The target is Cas2, a bacterial CRISPR-associated endoribonuclease, with this sequence: MRRSWHCKAQQLVDLLVAYDIADTQGSGAKRLRAVHDLCCGYGTRVQFSVFECRLTPARYATLTSELEAIIDTTRDCVHIYHFGRPLPECKTVLGTPSRRDVGDTWIL

The site lies mainly on two helical stretches of the target, from Lys30 to Tyr42 and from Arg59 to Ile70, plus neighboring strand and loop residues.

The binder is a nanobody, numbered sequentially along its chain, and it starts as: QVQLQESGGGLVQAGGSLRLSCTYSGQTAGVHTLGWFRQAPGKERETVATIRRFKDDTQYADAVKGRFTISRDNAKDTVYLEMNSLKPEDTAVYYCASETWYYDDRTEYNWGQGTQVTVSS

Predicted complex (target, then binder):
């Protein structure tokens, strides 16, 4: 068993990660898969290229470092929106909610 | 869940080389780190080498630095261990493992069945 000495007083921040990967039928196909797979470890997918995340500052820093290592900064774009309140208090969902990846918890 | 399958083990003379392969499959989204571990008879399992899936970040046990190289091919969901200048003390069952991160801060570890490496003097 591994122990982590993290400061539990750090506040979790709700984030929306939205990405646009160029050339997804060519050179961007591997990058698109990598961004998707990376984000699945940090949040839940709510649209094709949009993830909702709840992260400590340390995990946020790790996510951004890894995104920068994957994307082509001359062709790809990632927007990360920071919320001062929990995301469920800040959104309206119309229609059927998107399905989540296997293993996700559905919270209504 | 992630399933891992090792291959490439065998019998080799001291000073020889082997290349281990590990293919991981299943629910591979969220796999963050891949690694090679080993367990010799009567000893605890120990880390040999690790590699980040989406960043050029590797770590090695001191006993294998300069002799072993971990690498990956993300197109094939495969991780490798190139073992050179093998010594009898490298004799062990070698295991491939994955560290998967989930959105709710869970970390899951999955292990292959292991492949035997035997180094004769």
């Amino acid at each position: 068993m591994r122990r982590s000495w993290h400061c539990k007083a750090q506040q979790l921040v709700d984030l929306l990660v939205a990405y646009d990967i160029a050339d997804t039928q060519g050179s961007g196909a591997k990058r698109l898969r990598a961004v998707h797979d990376l984000c699945c470890g940090y949040g839940t997918r709510v649209q094709f290229s949009v993830f909702e995340c709840r992260l400590t500052p340390a995990r946020y820093a790790t996510l951004t470092s890894e995104l920068e290592a994957i994307i082509d900064t001359t062709r790809d774009c990632v927007h990360i929106y920071h919320f001062g309140r929990p995301l469920p208090e800040c959104k309206t969902v119309l229609g059927t909610p998107s399905r989540r990846d296997v293993g996700d918890t559905w919270i209504l | 869940q992630v399933q891992l399958q090792e291959s490439g083990g065998g019998l080799v003379q001291a000073g020889g080389s082997l290349r281990l392969s590990c293919t991981y499959s299943g629910q591979t989204a969220g796999v963050h780190t891949l690694g090679w571990f080993r367990q010799a008879p009567g000893k605890e399992r120990e880390t040999v080498a690790t590699i980040r899936r989406f960043k050029d970040d590797t770590q090695y046990a001191d006993a294998v630095k300069g002799r072993f190289t971990i690498s990956r091919d993300n197109a094939k969901d495969t991780v490798y261990l190139e073992m050179n200048s093998l010594k009898p003390e490298d004799t062990a069952v070698y295991y491939c493992a994955s560290e998967t991160w989930y959105y709710d801060d869970r970390t899951e570890y999955n292990w292959g069945q292991g492949t035997q490496v035997t180094v004769s003097s």

Every structure and binding effect here, however plausible, is a prediction rather than a measurement. Each variant is compared with the baseline, the best design up to that point.

## Isoleucine at 54

What does p.Phe54Ile do in CDR2? It is predicted to destabilize the complex greatly. The binder's phenylalanine lies against target Ala34, Asp37, Leu38 and Ile70, and with isoleucine the binder cannot be placed reliably. A branched chain may cover this largely nonpolar patch less well than a flat ring.

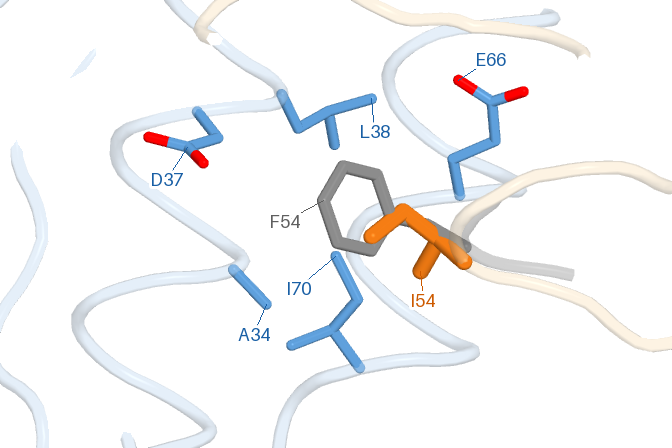
p.Phe54Ile laid onto the baseline pose near target Ala34, Leu38 and Ile70, with the old side chain gray, the new one orange and target residues blue. Throughout, dashed lines are the polar contacts of just the one model drawn; the text goes by what most predictions agree on, which may be fewer bonds.

## Tyrosine at 54

How does p.Phe54Tyr fare? Computed binding goes down sharply, and no dependable pose emerges. Tyrosine keeps the ring but adds a hydroxyl, which may be hard to accommodate beside target Leu38 and Ile70.

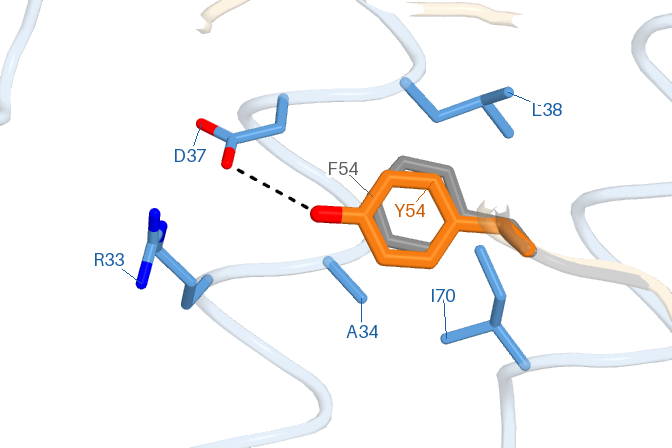
p.Phe54Tyr with target Ala34, Asp37, Leu38 and Ile70.

## Valine at 29

What follows from p.Ala29Val in CDR1? The variant is predicted to bind far more weakly. The binder's alanine rests on target Asp37 and Cys40, and valine leaves the pose uncertain, perhaps because its extra methyl groups crowd a close fit.

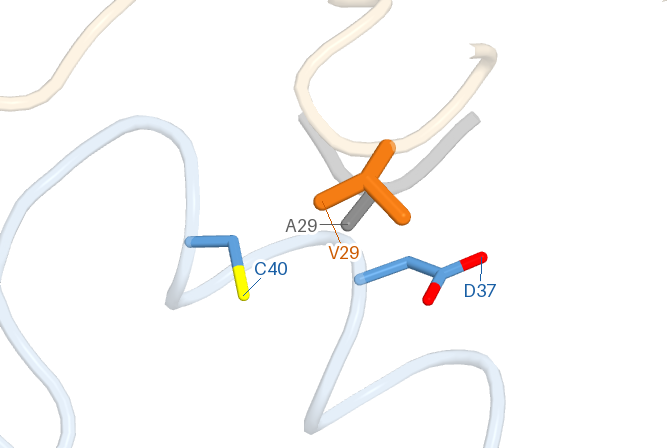
p.Ala29Val with target Asp37 and Cys40.

## Alanine at 30, tyrosine at 54

What happens with p.Gly30Ala/p.Phe54Tyr? The pair is predicted to be very damaging. In the baseline, binder Gly30 forms a backbone-to-backbone hydrogen bond with target Asp37, but this variant has no credible pose. The tyrosine has that effect by itself, so the alanine cannot be judged.

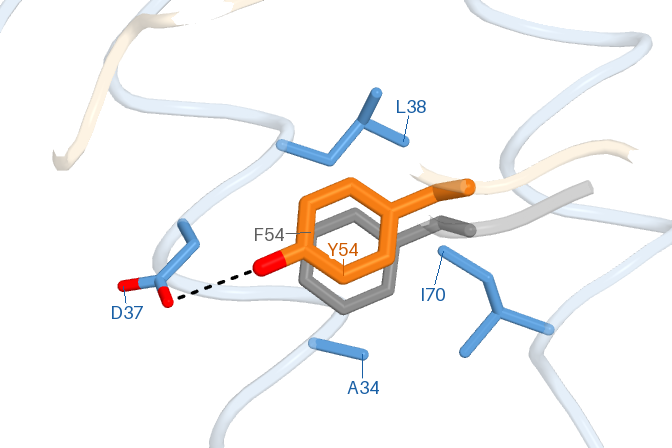
The pair's p.Phe54Tyr mutation with target Ala34, Asp37, Leu38 and Ile70.

## Glutamate at 102

How does CDR3 respond to p.Tyr102Glu? Computed binding falls steeply, with no trustworthy pose. The binder's tyrosine only grazes target Cys40, Gly41 and Arg59, so its contacts do little to explain so large a loss.

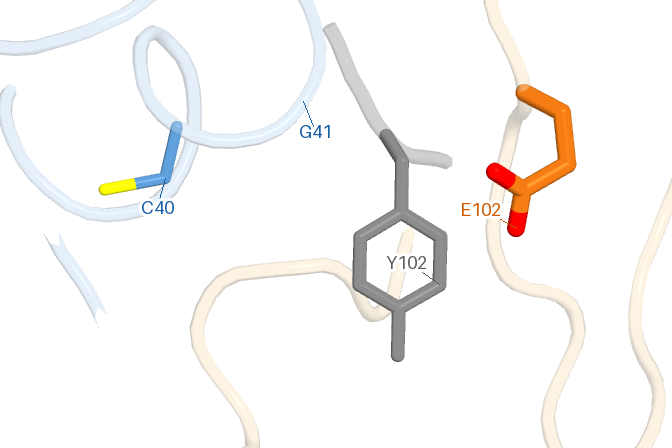
p.Tyr102Glu laid onto the baseline pose, with target Cys40 and Gly41.

## Lysine at 102

What about p.Tyr102Lys? It is predicted to bind more weakly. Of the tyrosine's light contacts, lysine keeps only the one with target Gly41. Since both charges do worse than tyrosine, the missing ring may be the common cause.

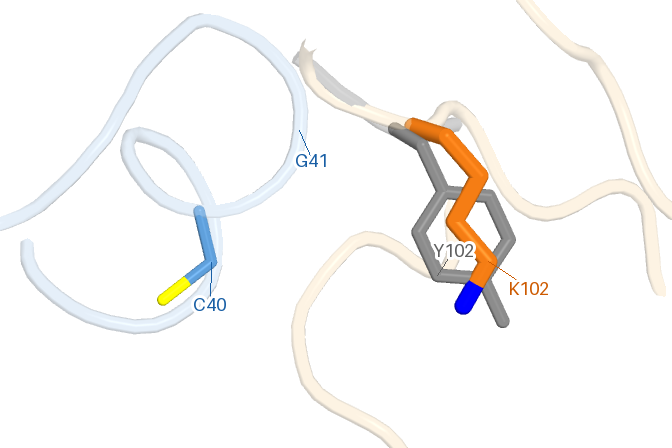
p.Tyr102Lys with target Cys40 and Gly41.

## Aspartate at 52, valine at 54

What is the effect of p.Arg52Asp/p.Phe54Val in CDR2? The mutations are predicted to destabilize the complex severely, leaving its arrangement unresolved. Binder Arg52 forms a salt bridge with target Glu66, which aspartate would be expected to repel, while valine offers the nonpolar patch less surface than phenylalanine. Either or both could be responsible.

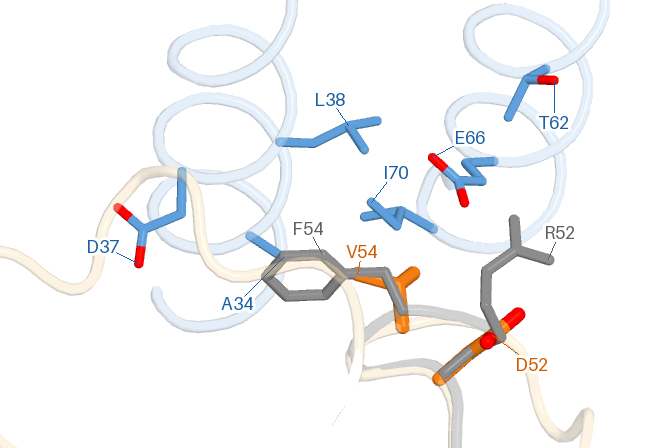
p.Arg52Asp/p.Phe54Val laid onto the baseline pose, with target Ala34, Leu38, Glu66 and Ile70.

## Serine at 102

Where does p.Tyr102Ser lead? It is predicted to be highly damaging, and the binder finds no convincing position. Serine keeps a hydroxyl but drops the ring, suggesting that the ring matters more, possibly by supporting the shape of CDR3.

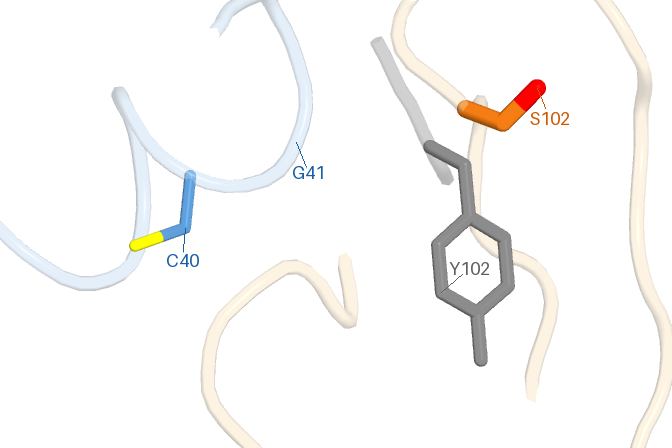
p.Tyr102Ser with target Cys40 and Gly41.

## Leucine at 55

What does p.Lys55Leu do in CDR2? It is predicted to stabilize the complex, and it becomes the baseline. The lysine's hydrogen bond to target Ser65 gives way to leucine packing against target Glu66, whose methylene groups may suit a nonpolar partner.

Other contacts move too, and may contribute. Binder Thr28 gains hydrogen bonds to target Arg33 and Asp37, and binder Phe54 trades target Asp37 for Glu66. Binder His32 loses its hydrogen bond to target Glu66, and binder Trp101 leaves target Thr62.

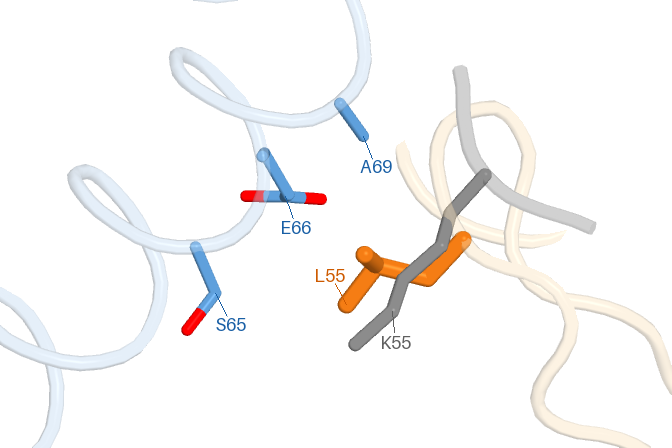
p.Lys55Leu with target Ser65, Glu66 and Ala69.

## Tyrosine at 53, threonine at 102

How does p.Arg53Tyr/p.Tyr102Thr compare with the new baseline? It is predicted to bind much more weakly, without a reliable pose. Binder Arg53 lies against target Asp37 and forms a salt bridge with it, which tyrosine cannot do. Threonine also removes the ring at binder position 102, so the loss cannot be assigned to one mutation.

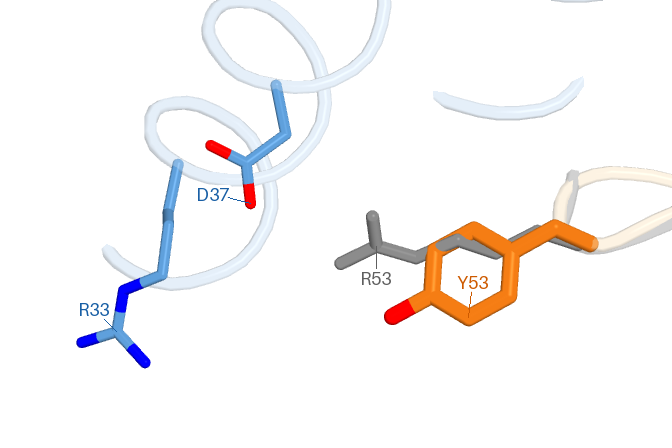
The pair's p.Arg53Tyr mutation with target Arg33 and Asp37.

## Glutamine at 30

What comes of p.Gly30Gln in CDR1? Computed binding goes down a long way. The pose shifts, and glutamine touches target Gly41 in place of glycine's backbone hydrogen bond to target Asp37. Binder His32 picks up target Gly41 and Tyr42, but binder Thr28 loses both hydrogen bonds and binder Ala29 leaves target Cys40. Glycine's lack of a side chain probably lets the loop approach closely.

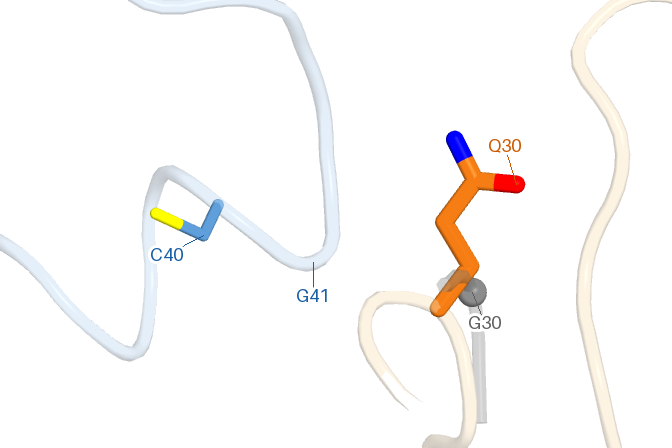
p.Gly30Gln with target Cys40 and Gly41, the baseline binder laid onto the new pose.

## Proline at 103

What does p.Tyr103Pro change in CDR3? It is predicted to be tolerated, with binding about level, and the baseline stays as it is. Proline keeps the tyrosine's contact with target Gly43 and adds target Tyr42, while binder Thr28 loses its hydrogen bond to target Asp37. An aromatic ring seems unnecessary here.

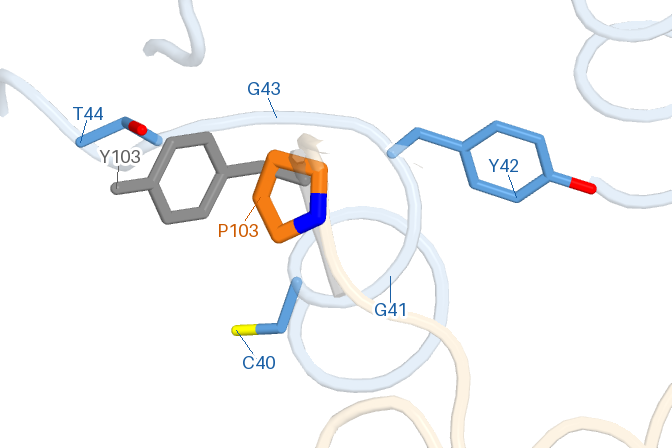
p.Tyr103Pro with target Cys40 through Thr44.

## Phenylalanine at 102, proline at 103

What results from p.Tyr102Phe/p.Tyr103Pro? The pair is predicted to be advantageous, and both mutations join the baseline. Proline again sits against target Tyr42 and Gly43, while phenylalanine only brushes target Gly41 and Arg59. Because proline alone is neutral, the gain points to phenylalanine, at least alongside proline. Keeping the ring while shedding its hydroxyl may help, though these faint contacts do not show why.

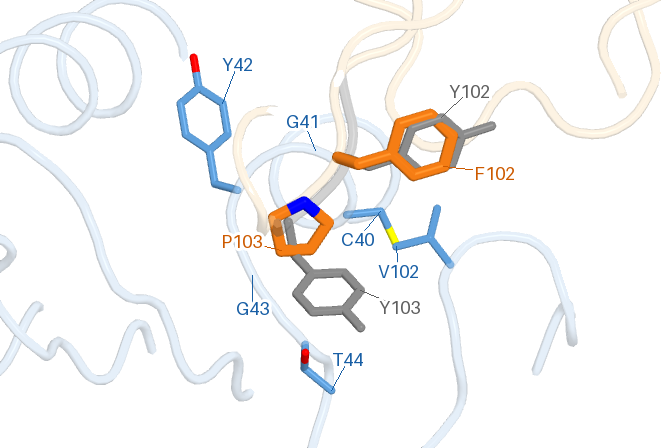
p.Tyr102Phe/p.Tyr103Pro with target Cys40 through Thr44 and target Val102.

## Proline at 54

How does p.Phe54Pro affect CDR2? Computed binding drops heavily, and the pose becomes uncertain. The binder's phenylalanine now spans target Ala34, Leu38, Glu66 and Ile70. Proline is probably too compact to do the same, and it may also distort the loop.

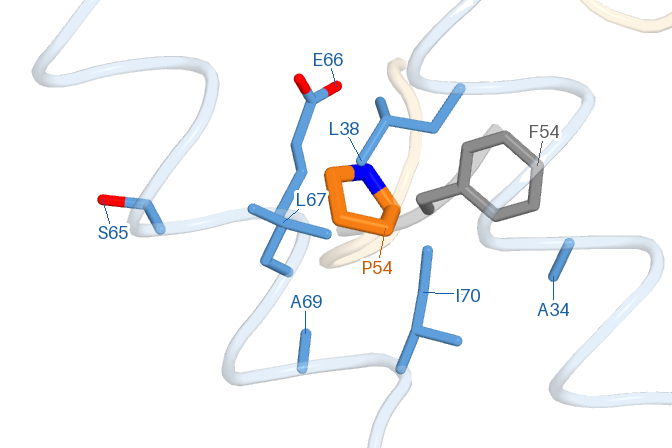
p.Phe54Pro laid onto the baseline pose, with target Ala34, Leu38, Glu66 and Ile70.

## Leucine at 102

What happens with p.Phe102Leu? The variant is predicted to bind far more weakly. Leucine skims target Gly41 and Arg59 just as phenylalanine does, yet distant contacts disappear: binder Thr28 loses its hydrogen bond to target Asp37, binder Arg53 stops packing against that aspartate, and binder Phe54 leaves target Glu66. The ring may help seat the whole binder in a way that hydrophobicity alone cannot.

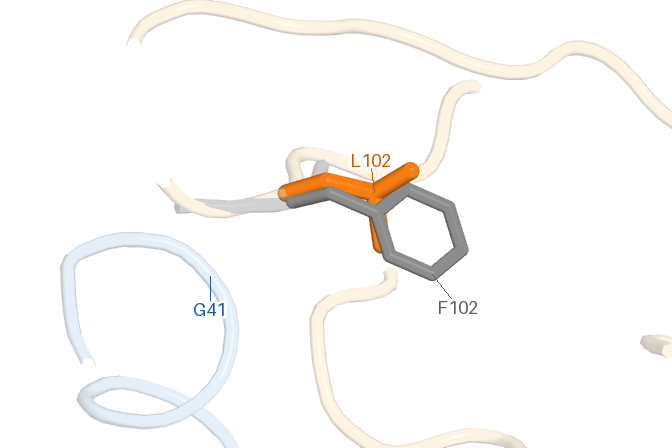
p.Phe102Leu with target Gly41.

## Tyrosine at 105

How does p.Asp105Tyr fare in CDR3? Computed binding goes up, and the mutation enters the baseline. The binder's aspartate touches target Arg59 and forms a salt bridge with it. Tyrosine gives up that bridge but lies against target Thr56 and Arg59 and hydrogen-bonds to the backbone of target Arg54 and Thr56. Broader packing and backbone bonding seem to outweigh the charge pair.

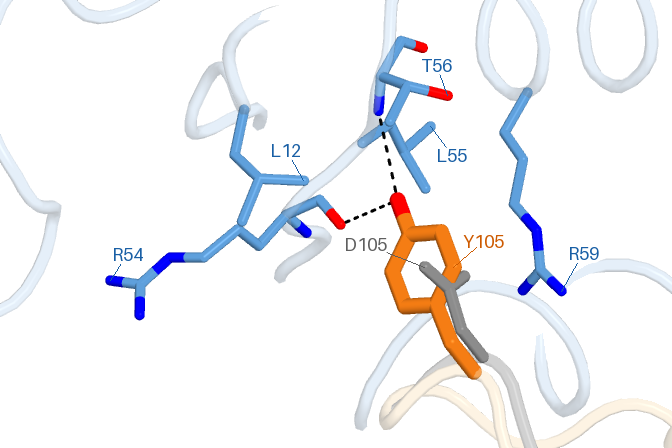
p.Asp105Tyr with target Leu12, Arg54, Leu55, Thr56 and Arg59.

## Leucine at 53

What does p.Arg53Leu do in CDR2? It is predicted to destabilize the complex strongly. The binder's arginine pairs with target Asp37, despite the like charge of target Arg33 nearby, whereas leucine makes no lasting contact. The salt bridge from binder framework residue Asp77 to target Arg33 also goes. The arginine's attraction appears to be worth more than any repulsion it brings.

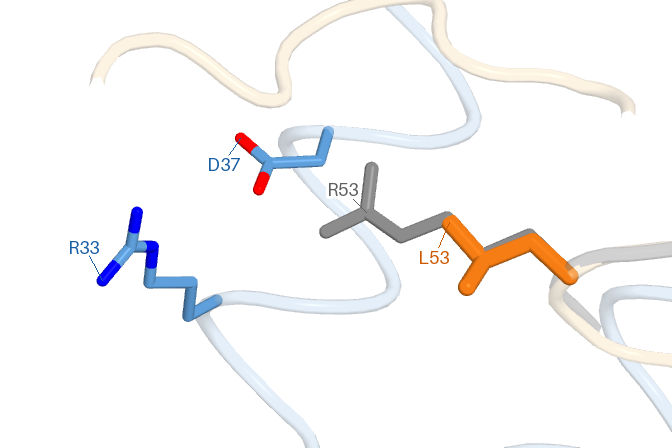
p.Arg53Leu with target Arg33 and Asp37.

## Leucine at 54

What is the effect of p.Phe54Leu? It is predicted to be very damaging. Leucine keeps target Ala34 and Leu38 and adds Asp37, but misses Glu66 and Ile70. Binder Ala29 gains target Asp37, while binder Thr28 loses both hydrogen bonds and binder Leu55 loses a contact with target Ser65. Leucine apparently cannot bridge the two helices as phenylalanine does.

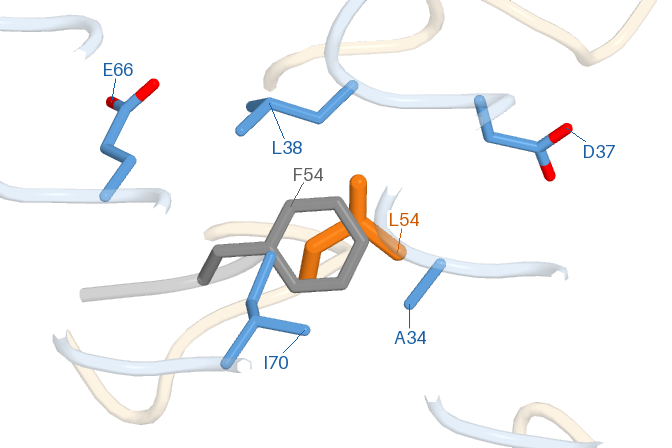
p.Phe54Leu with target Ala34, Asp37, Leu38, Glu66 and Ile70.

## The resulting design

The best design carries p.Lys55Leu/p.Tyr102Phe/p.Tyr103Pro/p.Asp105Tyr. It has a confidently modelled interface and is predicted to bind far more tightly than the starting nanobody.

Its sequence is: QVQLQESGGGLVQAGGSLRLSCTYSGQTAGVHTLGWFRQAPGKERETVATIRRFLDDTQYADAVKGRFTISRDNAKDTVYLEMNSLKPEDTAVYYCASETWFPDYRTEYNWGQGTQVTVSS

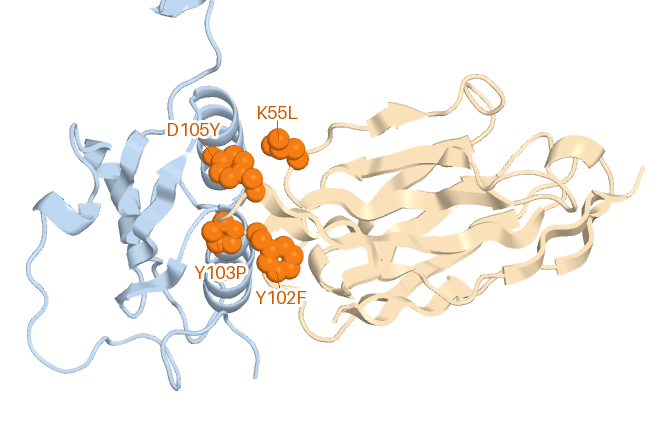
The whole final complex, with the target pale blue, the binder pale orange and side chains that differ from the start as orange spheres.

## What this target wants

The predictions favor phenylalanine at binder position 54, reaching across target Ala34, Leu38, Glu66 and Ile70, with leucine beside it at 55. They favor keeping binder Arg53 against target Asp37, and small residues at binder positions 29 and 30, where CDR1 runs close to the helix. Binder Thr28, Arg52, Asp77 and Trp101 also carry the modelled interface, though none is varied on its own.

In the binder's CDR3, the predictions favor an aromatic ring at 102, best as phenylalanine beside the tolerated Pro103, and a tyrosine at 105 that can both pack and hydrogen-bond to the target's backbone. They argue against smaller, aliphatic or hydroxyl-bearing replacements for binder Phe54, added bulk at 29 or 30, removal of the positive charge at 53, and loss of the ring at 102, however slight its contacts look.